User: What surface does this small binder cover on its target, an HPt domain-containing protein from Vibrio?

Target: MLVLNPKALDKMKTDVGEAHLPVLLECFIGELEEYIVLLNRTDNSDKICADISHSLKSSAASFGADALLQIAIQIDTAVKRNQTICSQKTKAKLIASLESTLAEYQRYL

Starting binder: SEEEEEKIREFLERLLSNIDEFFAEIIELLREGGLEEARDYAEEKREKTKDSFVRRRLEYMIVLIAKLIEEEEEQ

A model of the two together, with the target as the first chain:
Amino acid sequence: MLVLNPKALDKMKTDVGEAHLPVLLECFIGELEEYIVLLNRTDNSDKICADISHSLKSSAASFGADALLQIAIQIDTAVKRNQTICSQKTKAKLIASLESTLAEYQRYL
Amino acid sequence: SEEEEEKIREFLERLLSNIDEFFAEIIELLREGGLEEARDYAEEKREKTKDSFVRRRLEYMIVLIAKLIEEEEEQ
Repeated sequence: MLVLNPKALDKMKTDVGEAHLPVLLECFIGELEEYIVLLNRTDNSDKICADISHSLKSSAASFGADALLQIAIQIDTAVKRNQTICSQKTKAKLIASLESTLAEYQRYL
Repeated sequence: SEEEEEKIREFLERLLSNIDEFFAEIIELLREGGLEEARDYAEEKREKTKDSFVRRRLEYMIVLIAKLIEEEEEQ
């Protein structure tokens, strides 16, 4: 499972033009930073995990963040099945994936 | 270029995936060639929304529309 899928970034360059890719990457980095902040608040809830996971399905897919996308899909699926979804272990896994994804896209930019 | 703008519109549509009715309105404004109108509408919605996730998607739109406006002014 790739943290950054170069084929997806190549496709994005084709779709939006290479000149626009840096500004989109800045937006994605900002999205990841905000989600890390939201998840680290003391008022964490299953709703925050669910909302972040739902939102990541489209953005992580678009940017090729495949490892992050898989975690987002797992959490979103658990929400649809009315399962308890944001155990301490699950939240830590999501935060760790967000942090590693953020670092990789920052280095790419 | 017109091809570049169309590809950017298609990318935004995929990223937004029918999230909200006012995203559809912004996309329609972009198709009509009203870049500044679409930007103004998107900025208004960003200021008024209380939903962080909606605001984040509006940021993608505002940034790309601003780049398209800048490119037209350079011609």

Expert: Its first and fourth helices lie across a helical face of the target. That face includes a hydrophobic patch around V16, L24, F28 and F63, with H20 at one edge, the acidic E31 and E34, a run of serines at 55, 58 and 59, and a patch around Y35 and I52. All structures and binding changes here are computed, with none confirmed by measurement. Each trial mutates the template, the best binder so far.

User: Are L64→I and E71→A, both in helix 4, predicted to weaken or strengthen binding?

Expert: They weaken it in the prediction. The binder's L64 rests against target H20 and L24, whereas isoleucine only grazes L24. Alanine also gives up E71's hydrogen bond to target H20. Either loss could matter, and the starting design remains the template.

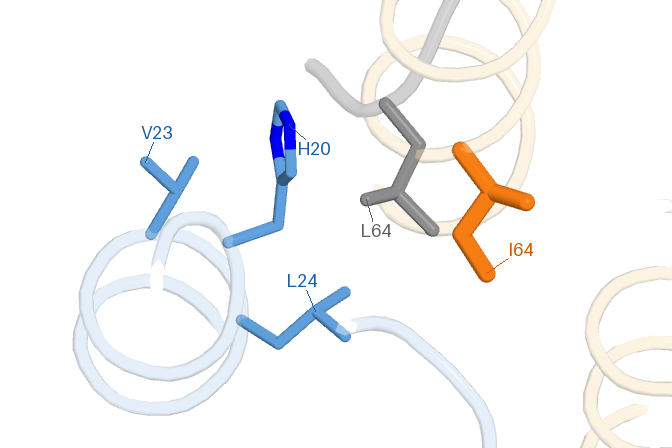
L64→I near target H20, V23 and L24, with the old side chain gray, the new one orange and target residues blue. These views use one predicted model apiece and draw its polar contacts as dashes; a bond that most other predictions lack is treated as absent in the text.

User: Which better describes F53→R with E71→N: a stronger predicted binder than the template, or a weaker one?

Expert: A much weaker one. The binder's F53, in helix 4, lies against target Y35, D51, I52 and S55. Arginine may suit that partly hydrophobic spot poorly, but the variant cannot be placed reliably, so its contacts offer no explanation.

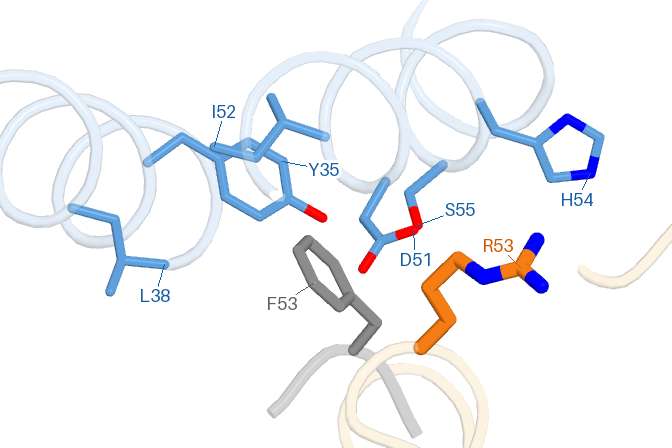
F53→R near target Y35, D51, I52 and S55.

User: Is the variant with R57→T and V63→A, both in helix 4, expected to bind worse?

Expert: Yes, worse is the prediction. The binder's R57 forms a salt bridge with target E31 and hydrogen bonds to S55 and S58, while the short threonine holds no lasting contact. Alanine at 63 hardly reaches target V23 and C27, which valine covers. Both mutations leave less side chain against the target.

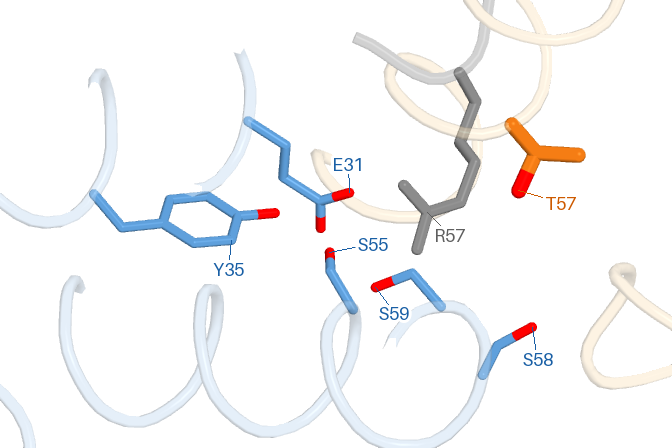
R57→T near target E31, S55 and S58.

User: Would the binder be predicted to bind better or worse with F53→H and R57→H?

Expert: Far worse, and no dependable pose emerges. Histidine is more polar than phenylalanine, and shorter and usually less charged than arginine. It might disturb both the packing on target I52 and the pairing with target E31, though that is only inference.

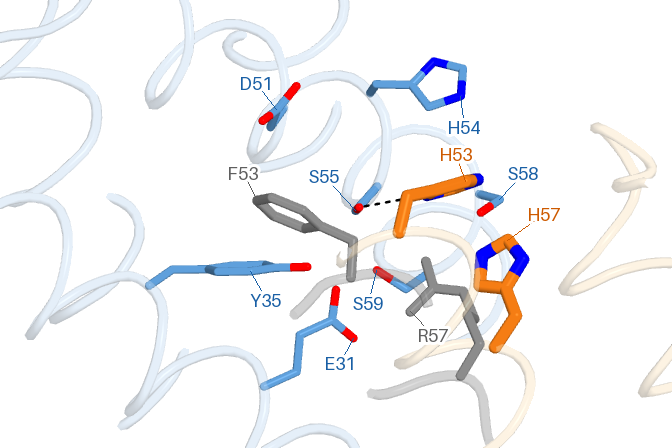
F53→H and R57→H near target E31, Y35, D51 and S55.

User: Do E4→D, in helix 1, and E71→M weaken or strengthen predicted binding?

Expert: Neither; it is about steady, and the template stays. Both binder glutamates hydrogen-bond to target H20, and neither replacement does. Those bonds look dispensable, although new contacts may compensate: binder L15 meets target S62, and binder R56 bonds to the backbone of target G30.

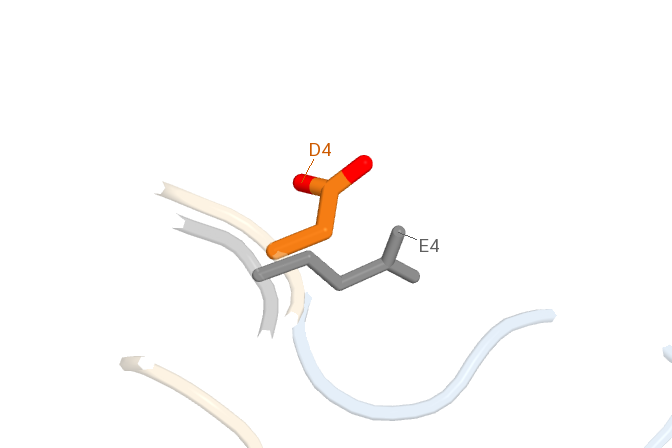
E4→D, with the old binder laid onto the new pose and no target residue close enough to draw.

User: Does R14→K, in helix 1, with L64→F give a stronger predicted binder or a weaker one?

Expert: A weaker one. Lysine keeps the positive charge that binder R14 holds near target K11, so any repulsion probably persists. Phenylalanine brings a bulkier group to leucine's place on target H20 and L24. The pose is too uncertain to show which matters.

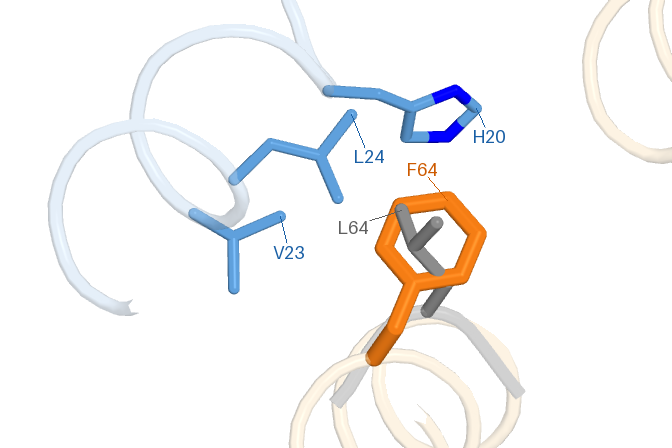
L64→F near target H20, V23 and L24.

User: Is L64→F paired with K7→M, in helix 1, expected to bind worse than the template?

Expert: Yes, it is predicted to be worse. Methionine lies against target D15 as lysine does, but without the complementary charge. The ring at 64 touches target V16 and L24 instead of H20 and L24, and binder V63 loses target C27. Both trials with F64 decline, hinting at a poor fit, though neither tests it alone.

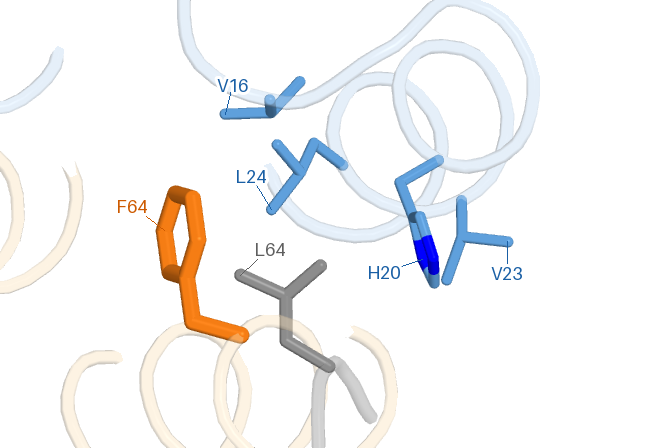
L64→F near target V16, H20, V23 and L24.

User: Would predicted binding be better or worse after R56→K and E59→I, in helix 4?

Expert: Worse, apparently. The binder's R56 lies along target E31 and forms a salt bridge with E34, while binder E59 just brushes target C27. Lysine keeps the charge but offers fewer hydrogen bonds than arginine. Without a trustworthy pose, that explanation remains a guess.

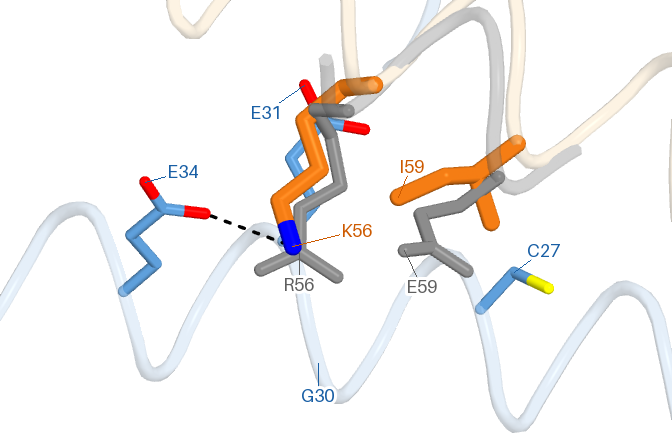
R56→K and E59→I near target C27, G30, E31 and E34.

User: Are K7→R and the loop mutation I19→Q predicted to weaken or strengthen binding?

Expert: They strengthen it in the prediction, and both enter the template. Arginine keeps lysine's packing on target D15 and adds a hydrogen bond to its backbone, a plausible source of the gain. Binder position 19 has no persistent contact either way, though a polar residue there could help indirectly.

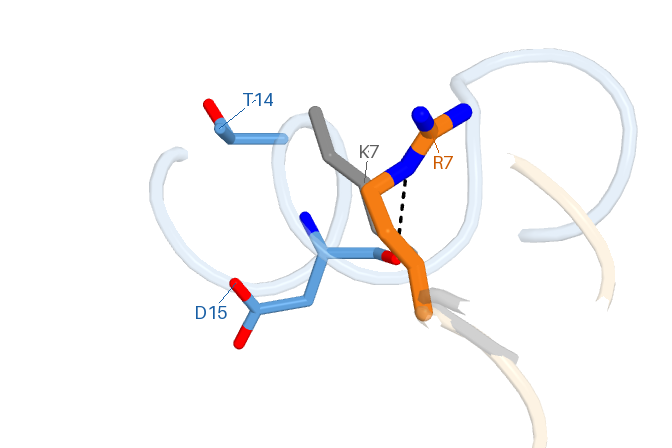
K7→R near target T14 and D15.

User: Is the variant with I8→H, in helix 1, and R56→Y a stronger or weaker predicted binder?

Expert: A much weaker one, with no reliable placement on the target. Histidine puts a polar ring where binder I8 meets the hydrophobic target V16, and tyrosine cannot form R56's salt bridge with target E34. Either could be responsible.

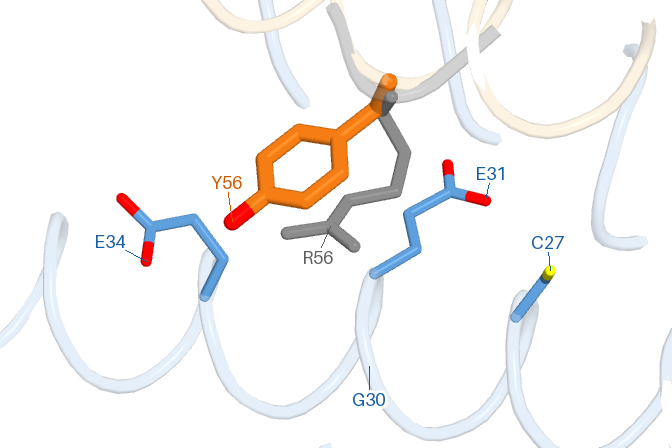
R56→Y near target C27, G30, E31 and E34.

User: Is F53→M with L64→F expected to bind worse?

Expert: Yes, far worse in the prediction. Methionine keeps target Y35, D51 and I52 but loses S55, and F64 makes none of leucine's contacts with target H20 and L24. Hydrogen bonds from binder E4 to target H20 and binder R57 to target S55 also go, suggesting a disturbance across the interface.

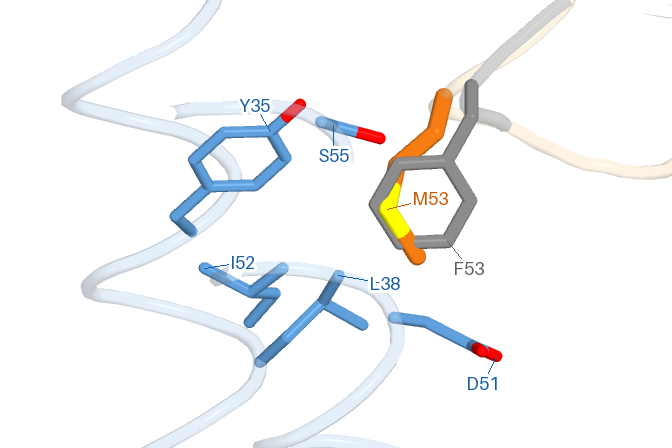
F53→M near target Y35, D51, I52 and S55.

User: Would the binder be expected to bind better or worse after E59→M and V63→T?

Expert: Neither; it should be similar, so the template is unchanged. Methionine at 59 only skims target C27, as glutamate does. Threonine has valine's branched shape and still covers target V23 and C27, suggesting that shape matters more here than a wholly hydrophobic side chain.

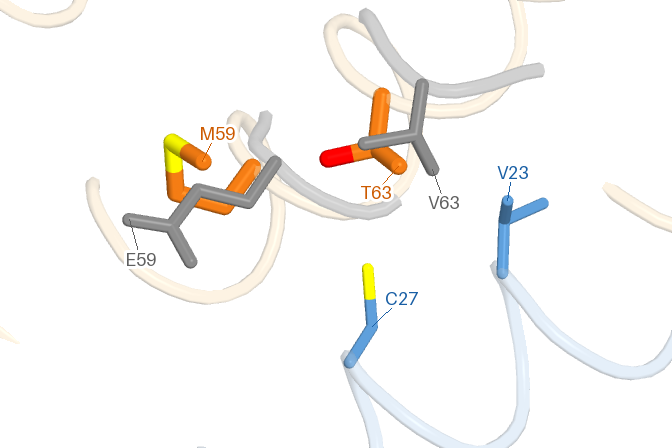
V63→T and E59→M near target V23 and C27.

User: Do R57→N and V63→Y weaken or strengthen predicted binding?

Expert: They weaken it greatly. Asparagine scarcely reaches target S55 and loses arginine's links to E31 and S58. Tyrosine keeps target V23 but leaves C27 and hydrogen-bonds to H20, while binder E4 and E71 lose their bonds to that histidine. The large ring may be crowding this edge.

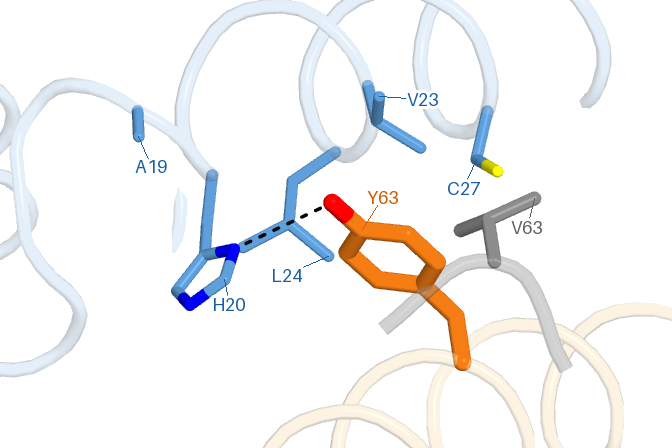
V63→Y near target H20, V23, L24 and C27.

User: Which describes E4→R with L15→A, both in helix 1: a stronger predicted binder or a weaker one?

Expert: A far weaker one. Arginine still touches target H20, without the hydrogen bond. Alanine gives up leucine's packing on target S59 and backbone bond to S58, and binder R57 loses its salt bridge to target E31 and bonds to S55 and S58. Since E4's bond is lost harmlessly in other trials, I suspect the shrunken side chain at 15.

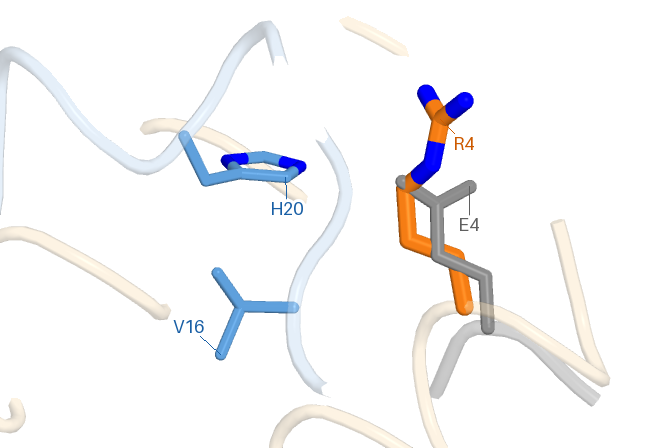
E4→R near target V16 and H20.

User: Is the variant with the loop mutation N18→G and F53→P expected to bind worse?

Expert: No, it is predicted to bind better, and both mutations join the template. Binder position 18 has no regular contact before or after. Proline touches only target D51 and I52, while binder R56 gains target Y35 and a hydrogen bond to the backbone of C27. Yet binder R57 loses target E31 and S58, and the binder's D51 approaches the target's like-charged D51, so contacts do not fully explain the gain. Proline may suit the start of helix 4, and glycine may ease the loop.

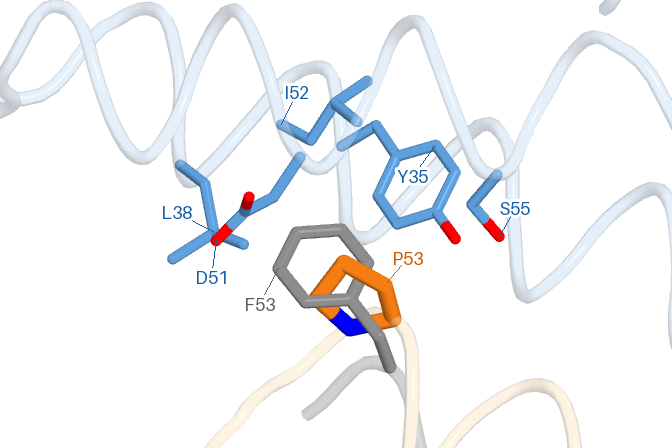
F53→P near target Y35, D51, I52 and S55.

User: Would predicted binding be better or worse after S52→V, in helix 4, and R56→F?

Expert: Worse. Valine trades serine's hydrogen bond to target E34 for packing on E34 and L38. Phenylalanine still lies on target G30, E31 and E34, but loses arginine's salt bridge, its bond to the C27 backbone and its contact with Y35. An uncharged ring seems a poor match for this acidic stretch.

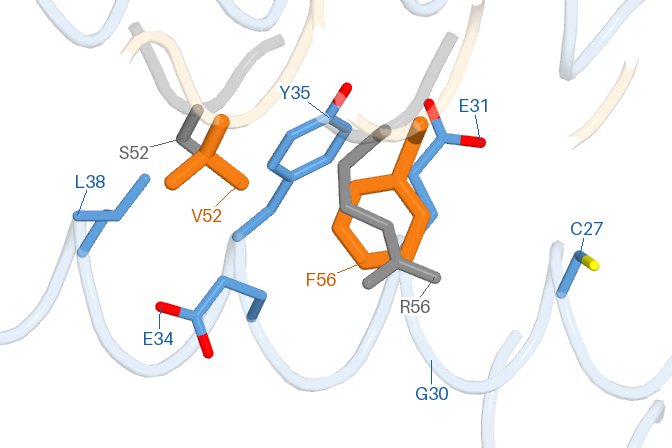
R56→F and S52→V near target C27, E31, E34, Y35 and L38.

User: Are L15→F and S52→V predicted to weaken or strengthen binding?

Expert: They strengthen it in the prediction, and both are kept. Leucine at 15 touches only target S59, while phenylalanine spreads over S59, S62 and F63, reaching the hydrophobic patch. Valine again swaps the hydrogen bond for packing on target E34 and L38. Its presence in this gain suggests that R56→F caused the previous decline, though valine's own contribution is unresolved.

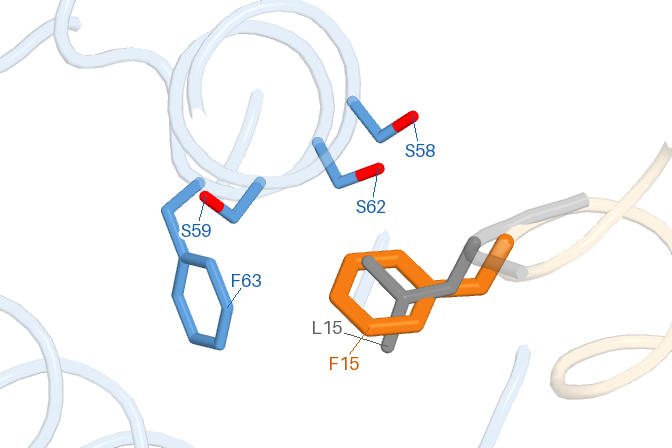
L15→F near target S58, S59, S62 and F63.

User: Which design comes out best overall?

Expert: This last one, carrying K7→R, L15→F, N18→G, I19→Q, S52→V and F53→P. It is predicted to bind far better than the starting design, with a confidently modelled interface.

Final binder: SEEEEERIREFLERFLSGQDEFFAEIIELLREGGLEEARDYAEEKREKTKDVPVRRRLEYMIVLIAKLIEEEEEQ

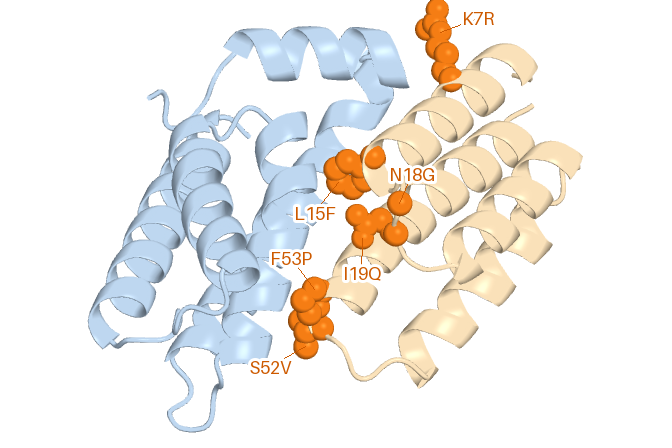
The final complex, with the target pale blue, the binder pale orange and side chains that differ from the start as orange spheres.

User: What does this target want from a binder?

Expert: The predictions favor aromatic side chains over its hydrophobic patch: binder F11 on target M12, V16 and L24, F15 on S59, S62 and F63, and Y60 on C27, F28 and F63. F11 and Y60 are never mutated, so their case rests on contacts alone. Beside them, the favored binder residues are isoleucine at 8, leucine at 64, and valine or threonine at 63.

The target's acidic stretch appears to suit arginine at binder position 56, with arginine at 57 bonding to target S55. Compact V52 and P53 cover the area around target L38 and I52. Arginine at 7, glycine at 18 and glutamine at 19 accompany gains, although none holds a steady contact in the final model. The binder's hydrogen bonds to target H20 seem negotiable.

Because mutations come in pairs, individual effects remain inferences. Still, the predictions argue against large rings at binder positions 63 and 64, alanine at 15, histidine at 8, arginine, histidine or methionine at 53, and replacing either arginine at 56 or 57.